An aspartate shared between binder arginines marked the site on the target, a TrmB transcriptional regulator from Halobacteria. It lay on a mostly helical surface where acidic side chains bordered a patch of leucines and methionines. The binder was a nanobody of 115 residues. All structures and outcomes described here were computed, and none was measured.

Target sequence: MGTPPSTAETFECPSCGNLGFGRGEIVCCDRPMERVADTDVGVTQPELDDVMRSVFGMSETELDICLCVMEGGEQTVSELAEQVEYDRSVVSRHLNHLAELGVVDKHRRLLKEGGQVYIYAPNDPDAVRHTLAGAFVTWAREALSLIDSLSREKTEAMVDRETEDAQWRIYQE

Starting nanobody sequence: QVQLQESGGGLVQAGGSLRLSCAASGSVSLIRAVTWYRQAPGKQREWVATMDFLFFINYASSVEGRFTLSRDNAKNTVYLQMNSLKPEDTAVYYCNLRKRKTDYWGQGTQVTVSS

The predicted pose of the binder on its target:
């Protein structure tokens, strides 16, 4: 059989007009949704680090810490703090956020002398991709709701202006 | 500074394979992305494939399924395996490494696919 698409495609339900995106077939109203052409009018091409900053709140510092884990593998907070030259508490906070996002795995290691230390390591890339994609979809849903509200408010304001006064204030600053 | 050396280009018949290499030296830590571009004569530069800092790999639709990007950390080298080559793949291929806000470019390597 053919290779599945590597990127998600946009779909529209011919019955209700719902929009969706995903890989493969999407069903809505008991029928397959139809593929629709992408629009690139007014859309810039996103870069991953911009997405991570805008969607997930990852600062430049957190991106550097993330890179150190991806390059170096299993590390402690102290080891990472030395590499990035940030305070241990700063590094720990960012590592916890990366673990919450599922980008790094946090686990405990028992020391030979007794005691324990937390180890941070890269998570499986496919698991990371899946988790981040799901989180992005959630973010996009919220963003769409904001856009929908703005469009409705603007339309209502324009209608009110047209019905109230044909002599609009032209000298308004 | 980061210095890049591309290699592996050449002349190949349609349906053949080549493996391009991009070897990095100098300050090679904290690379945010590694990208291959290509430019055919008289055309604008075209994005081919990117490996980002989470090791996600994305390909242009024109090459997906035929090209594979990989890396060898021990050698600080990134590879572009090009299979099922077509005459349309003929171009100079460029490697780009992005650190924070700086892009580093190689000199390019010529790939020519004859029909």
């Amino acid at each position: 059989m053919g290779t599945p698409p590597s990127t998600a495609e946009t779909f529209e339900c011919p019955s209700c007009g719902n929009l969706g995106f995903g890989r493969g077939e999407i069903v809505c109203c008991d029928r397959p949704m139809e593929r629709v052409a992408d629009t690139d009018v007014g859309v810039t091409q996103p870069e991953l680090d911009d997405v991570m900053r805008s969607v997930f709140g990852m600062s430049e510092t957190e991106l550097d810490i993330c890179l150190c884990v991806m390059e170096g593998g299993e590390q402690t907070v102290s080891e990472l703090a030395e590499q990035v030259e940030y305070d241990r508490s700063v590094v720990s906070r960012h590592l916890n956020h990366l673990a919450e996002l599922g980008v790094v795995d946090k686990h405990r290691r028992l020391l030979k002398e007794g005691g324990q230390v937390y180890i941070y390591a890269p998570n499986d890339p496919d698991a990371v991709r899946h988790t981040l994609a799901g989180a992005f979809v959630t973010w996009a849903r919220e963003a769409l709701s904001l856009i929908d509200s703005l469009s409705r408010e603007k339309t209502e304001a324009m209608v009110d202006r047209e019905t109230e006064d044909a002599q609009w204030r032209i000298y308004q600053e | 500074q980061v210095q890049l050396q591309e290699s592996g280009g050449g002349l190949v018949q349609a349906g053949g394979s080549l493996r391009l290499s991009c070897a990095a030296s100098g300050s090679v830590s904290l690379i945010r992305a590694v990208t291959w571009y290509r430019q055919a004569p008289g055309k604008q530069r075209e994005w081919v494939a990117t490996m980002d800092f989470l090791f996600f790999i994305n390909y242009a639709s024109s090459v997906e399924g035929r090209f594979t990007l990989s890396r060898d950390n021990a050698k600080n080298t990134v590879y572009l395996q090009m299979n099922s080559l077509k005459p349309e793949d003929t171009a100079v291929y460029y490697c780009n490494l992005r650190k924070r806000k700086t892009d580093y470019w190689g000199q390019g390597t010529q790939v020519t696919v004859s029909s």

Residues were numbered sequentially along each chain, not by an antibody scheme. In the starting model, binder R32 in CDR1 and R100 in CDR3 both paired with that aspartate, target D64, while CDR2 lay against the hydrophobic patch. Each mutant was made from the best design so far, the incumbent, and compared with it.

## Mutant 1: I57P

I57P, in CDR2, was predicted to be neutral and was not retained. The isoleucine only grazed target R129, and proline did the same. This peripheral position apparently tolerated proline's restricted backbone.

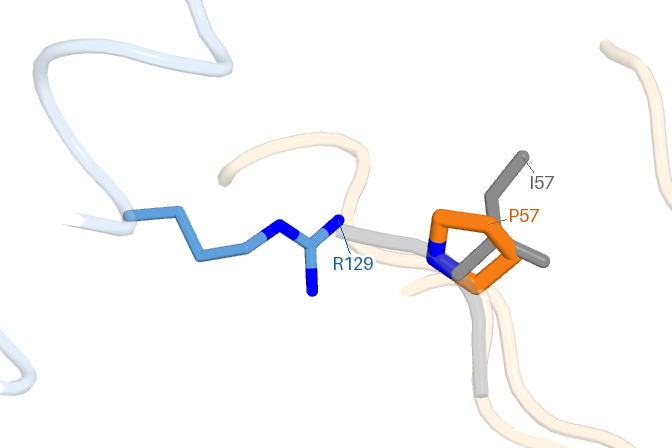
I57P beside target R129, with the old side chain in gray, the new one in orange and target residues in blue. In every panel, a dashed line is a polar contact in that particular model; only those that persist from model to model count as bonds in the text.

## Mutant 2: R100Y

The CDR3 mutation R100Y gave a poorer predicted binder and was discarded. Arginine had formed a salt bridge with target D64, which an uncharged tyrosine cannot reproduce. The mutant could not be placed reliably on the target, however, so its contacts offered no explanation for the decline.

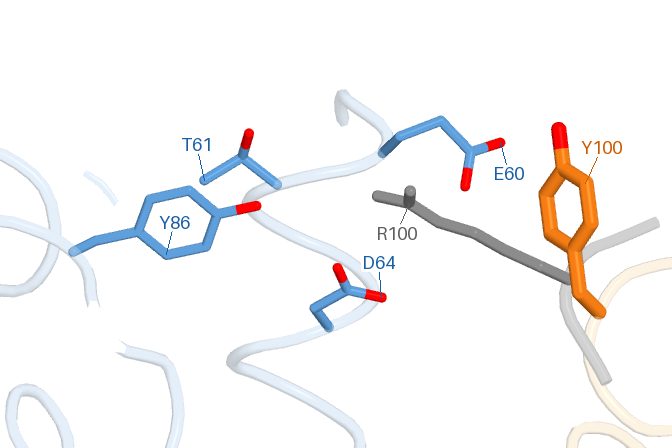
R100Y with target E60, T61, D64 and Y86.

## Mutant 3: L54F

Predicted affinity was essentially unchanged by L54F in CDR2, and the incumbent stayed. Leucine rested against target L48, whereas phenylalanine also reached M70, V103, V128 and L132. The hydrophobic surface evidently had room for a ring, but wider contact did not translate into a better design.

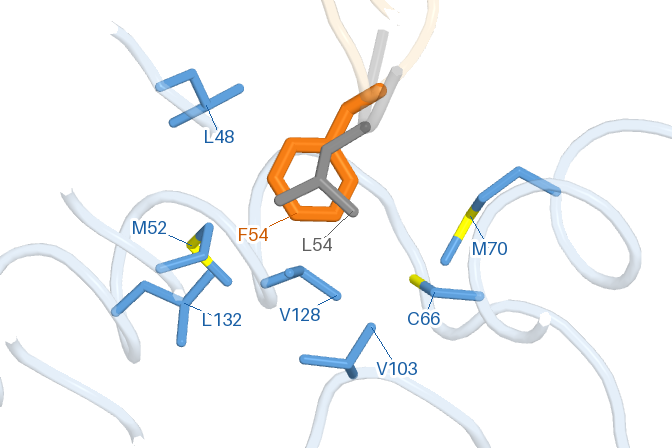
L54F among target L48, M52, C66, M70, V103, V128 and L132.

## Mutant 4: R100D

R100D was predicted to be neutral and was not carried forward. Aspartate gave up the salt bridge to target D64 and found no stable partner. Elsewhere, binder R32 lost target D64 and L67, and binder F53 lost target C66. In exchange, binder I31 gained a backbone hydrogen bond to target E71, and binder F55 met target P125.

These shifts may have offset one another. Since even charge reversal was tolerated, loss of the salt bridge alone was unlikely to account for the R100Y result.

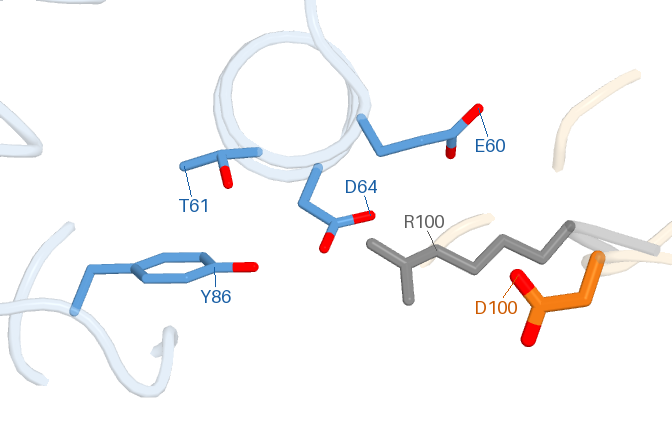
R100D with target E60, T61, D64 and Y86.

## Mutant 5: F53I

With F53I in CDR2, predicted affinity rose, and the mutant became the incumbent. Phenylalanine had contacted target L48, D49, M52, L63, C66 and L67; isoleucine kept these except for M52 and C66. Binder F55 gained contact with target E71, binder R32 left target L67, and binder R98 stayed against target E47 without its salt bridge.

The smaller, branched side chain may have fitted between the target's leucines more comfortably than the ring, letting neighboring residues settle differently.

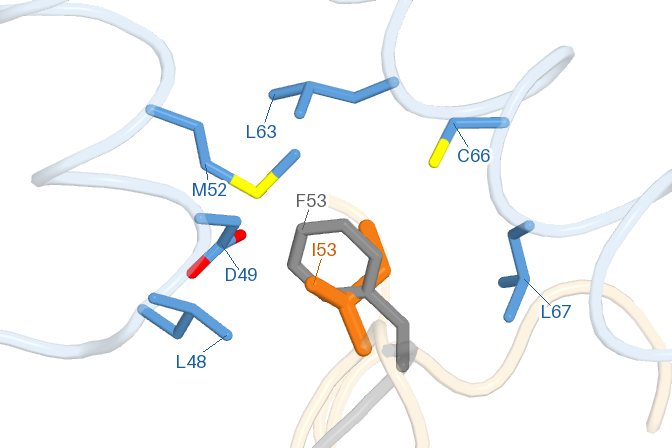
F53I among target L48, D49, M52, L63, C66 and L67.

## Mutant 6: R32I

R32I, in CDR1, was predicted to be strongly deleterious and was rejected. Despite lying near the like-charged target R53, the arginine had formed salt bridges with target D49, E60 and D64, donated a hydrogen bond to the E60 backbone and leaned on L63. The isoleucine mutant yielded no dependable model of the complex. A short hydrocarbon side chain offers nothing to clustered carboxylates, so the mutation probably removed an electrostatic anchor.

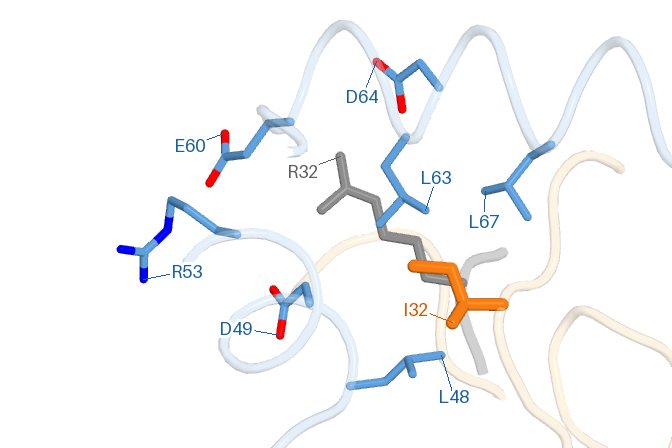
R32I with target L48, D49, R53, E60, L63, D64 and L67.

## Mutant 7: F56Y

F56Y in CDR2 left predicted affinity about where it was, and phenylalanine was kept. Both rings lay against target P125, V128 and R129. Tyrosine added a hydrogen bond to the P125 backbone but lost contact with target L48, possibly an even trade.

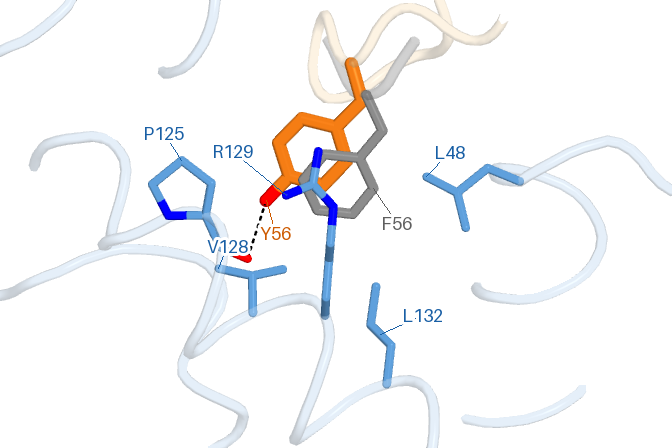
F56Y with target L48, P125, V128, R129 and L132.

## Mutant 8: I53V

I53V produced a much poorer predicted binder, so isoleucine remained. Valine, shorter by a methylene group, still touched target L48 and L67 but no longer reached D49 or L63. Binder L54 also lost target M70, while binder R98 exchanged close packing for a salt bridge with target E47.

Together with F53I, this suggested a narrow size preference, in which valine underfilled the space and phenylalanine was bulkier than ideal.

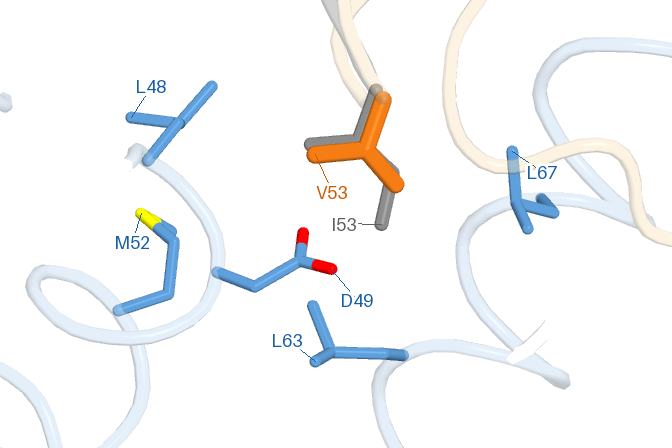
I53V among target L48, D49, M52, L63 and L67.

## Mutant 9: D103Y

The CDR3 mutation D103Y was predicted to be beneficial and was carried into the new incumbent. Aspartate had made no persistent contact with the target, and tyrosine only brushed target E47. Binder R98, however, regained its salt bridge to E47.

The effect was therefore probably indirect. Removing a carboxylate may have eased repulsion from the acidic target or freed R98 to pair with E47, although the ring might also have supported the loop.

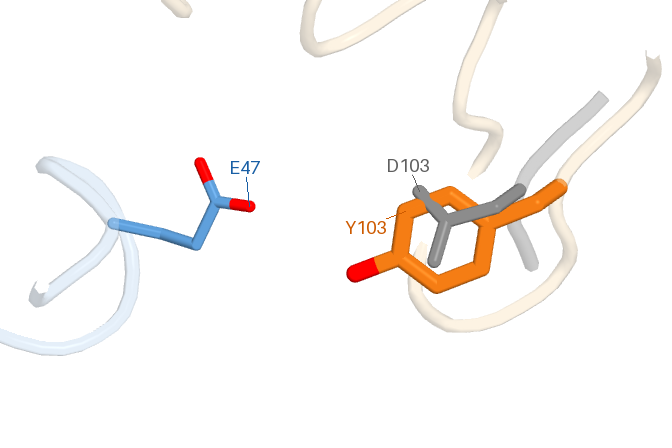
D103Y near target E47.

## Mutant 10: F56Y

Repeated on the incumbent carrying F53I+D103Y, F56Y was again predicted to be neutral and was set aside. Tyrosine formed the hydrogen bond to the backbone of target P125 and stayed against P125 and V128, but lost L48 and R129. Once more, a polar contact came at the expense of packing.

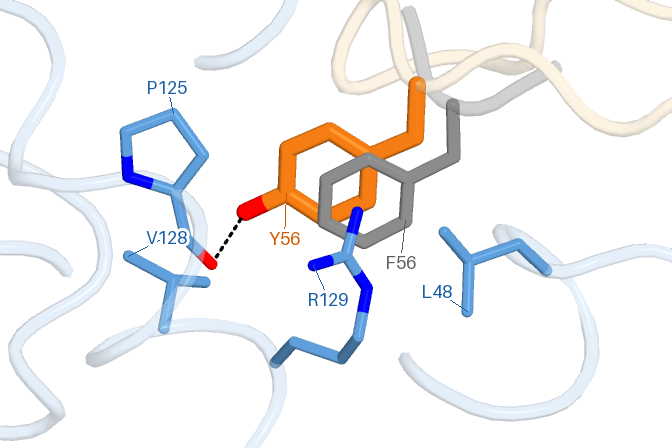
F56Y with target L48, P125, V128 and R129.

## Mutant 11: Y103F

Y103F was neither a better nor a poorer predicted binder, and tyrosine was retained. The faint contact with target E47 disappeared along with the hydroxyl group. This implied that the advantage over aspartate came from the lost charge or the ring, two explanations that these variants could not separate.

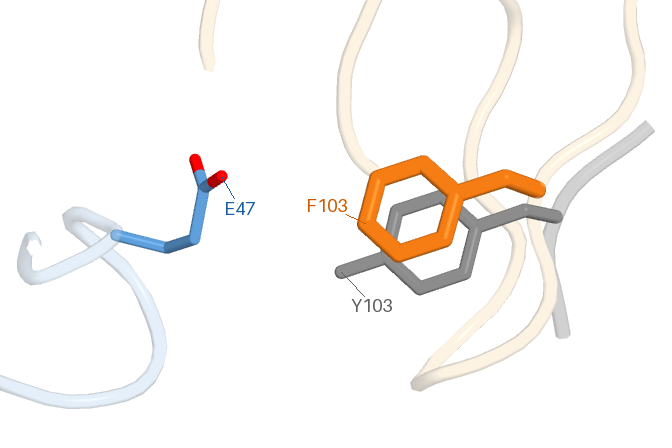
Y103F near target E47.

## Mutant 12: K101V

Predicted affinity fell with K101V in CDR3, and the mutation was dropped. Lysine had formed a salt bridge with target D50 while lying close to the positive target R53. Valine made no lasting contact, and binder R100 also lost its salt bridge to target D64. The lysine's attraction to D50 seemed to outweigh any repulsion, and it may have helped to position the loop.

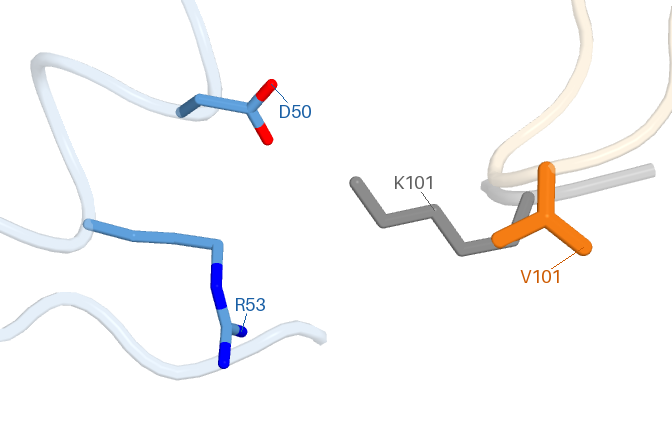
K101V with target D50 and R53.

## Mutant 13: Y59K

Y59K, in CDR2, had no appreciable effect on predicted affinity and was not adopted. Neither side chain engaged the target consistently. Extra positive charge apparently brought little without an acidic partner in reach.

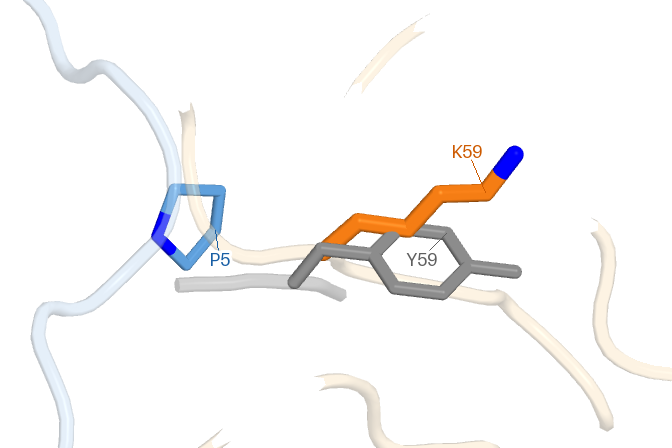
Y59K with target P5.

## Mutant 14: F55R

F55R in CDR2 made a better predicted binder, which took over as the incumbent. Phenylalanine had rested on target M70 and E71. Arginine gave up M70 but stayed against E71 and formed a salt bridge with it. A long side chain ending in a positive charge probably suited this acidic border of the hydrophobic patch better than a nonpolar ring.

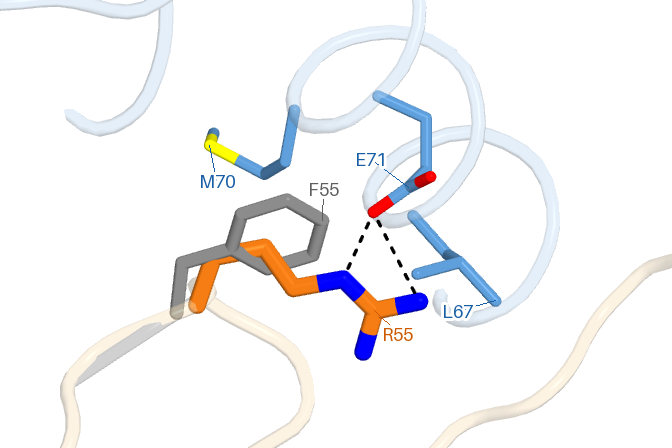
F55R with target L67, M70 and E71.

## Mutant 15: F56Y

On the incumbent that now included R55, F56Y remained neutral in the prediction and was not kept. Tyrosine contacted target P125 and R129, lost V128, and this time made no backbone hydrogen bond. That bond thus seemed to be an incidental feature of the position.

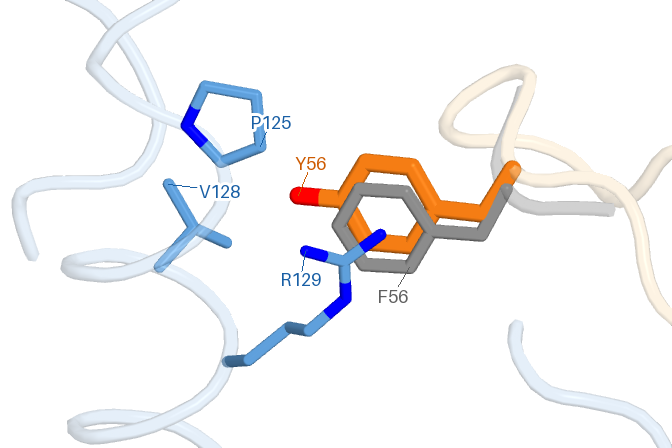
F56Y with target P125, V128 and R129.

## Mutant 16: L30V

The CDR1 mutation L30V was predicted to be deleterious, and leucine stayed. Both side chains lay against target D64 and L67. The only other change was that binder R32 no longer sat close to target R53, which should not in itself be unfavorable. The contacts did not explain the result, though the shorter valine may have covered the same surface less snugly.

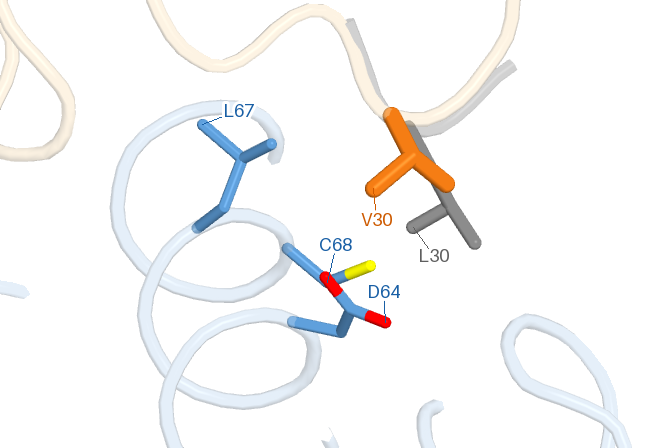
L30V with target D64, L67 and C68.

## Mutant 17: Y103F

Retested in the presence of R55, Y103F left predicted affinity level and did not displace the incumbent. As before, phenylalanine lacked tyrosine's marginal contact with target E47, supporting the view that the hydroxyl group was dispensable.

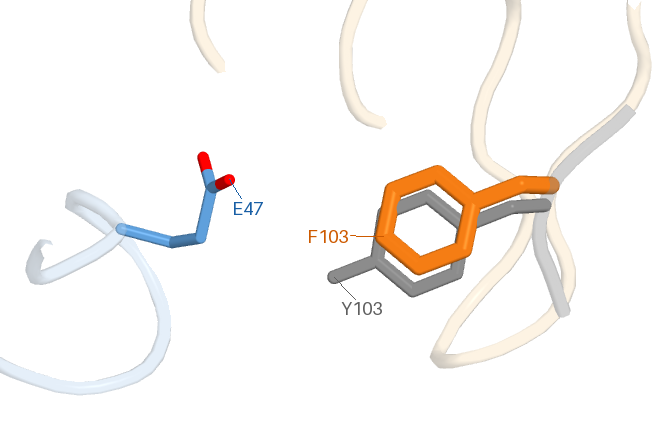
Y103F near target E47.

## Mutant 18: F56W

F56W was predicted to be neutral and was not taken up. Tryptophan kept target V128 and R129, lost P125, and extended to L48 and L132. The surface appeared to accommodate different aromatic rings without distinguishing much among them.

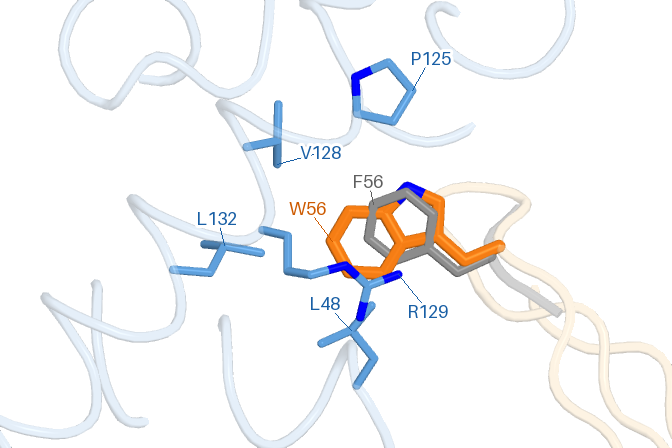
F56W with target L48, P125, V128, R129 and L132.

## Final design and preferences of the target

The best design carried F53I+F55R+D103Y. It was a far better predicted binder than the starting nanobody, and its interface was modelled with confidence.

Final nanobody sequence: QVQLQESGGGLVQAGGSLRLSCAASGSVSLIRAVTWYRQAPGKQREWVATMDILRFINYASSVEGRFTLSRDNAKNTVYLQMNSLKPEDTAVYYCNLRKRKTYYWGQGTQVTVSS

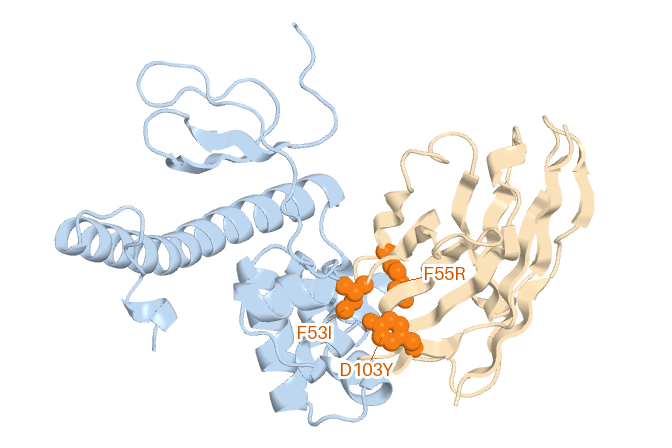
The final complex, with the target in pale blue, the binder in pale orange and the side chains that differ from the start as orange spheres.

The predictions favored a well-fitted hydrophobic center bordered by positive charges. At the center, binder position 53 did best with isoleucine against target L48, L63 and L67, and position 30 preferred leucine to valine against L67. Positions 54 and 56 were more permissive, accepting leucine or phenylalanine at the former and each aromatic ring tried at the latter.

Around this center, the predictions favored arginine at binder position 32, facing target D49, E60 and D64, and at position 55, facing target E71. In the final model, binder framework residues R71 and N73 also engaged E71, and binder R98 paired with target E47 and D49, although none of these binder residues was mutated. Lysine was preferred to valine at binder position 101, though its salt bridge to target D50 was not evident in the final model. Position 103 did better with an uncharged aromatic residue than with aspartate.

The changes to avoid, according to the predictions, were above all isoleucine in place of binder R32 and valine in place of binder I53, followed by valine at positions 30 or 101 and tyrosine at position 100. Larger rings at positions 54 and 56, an added hydroxyl at 56 and a charge without a partner at 59 brought no predicted gain.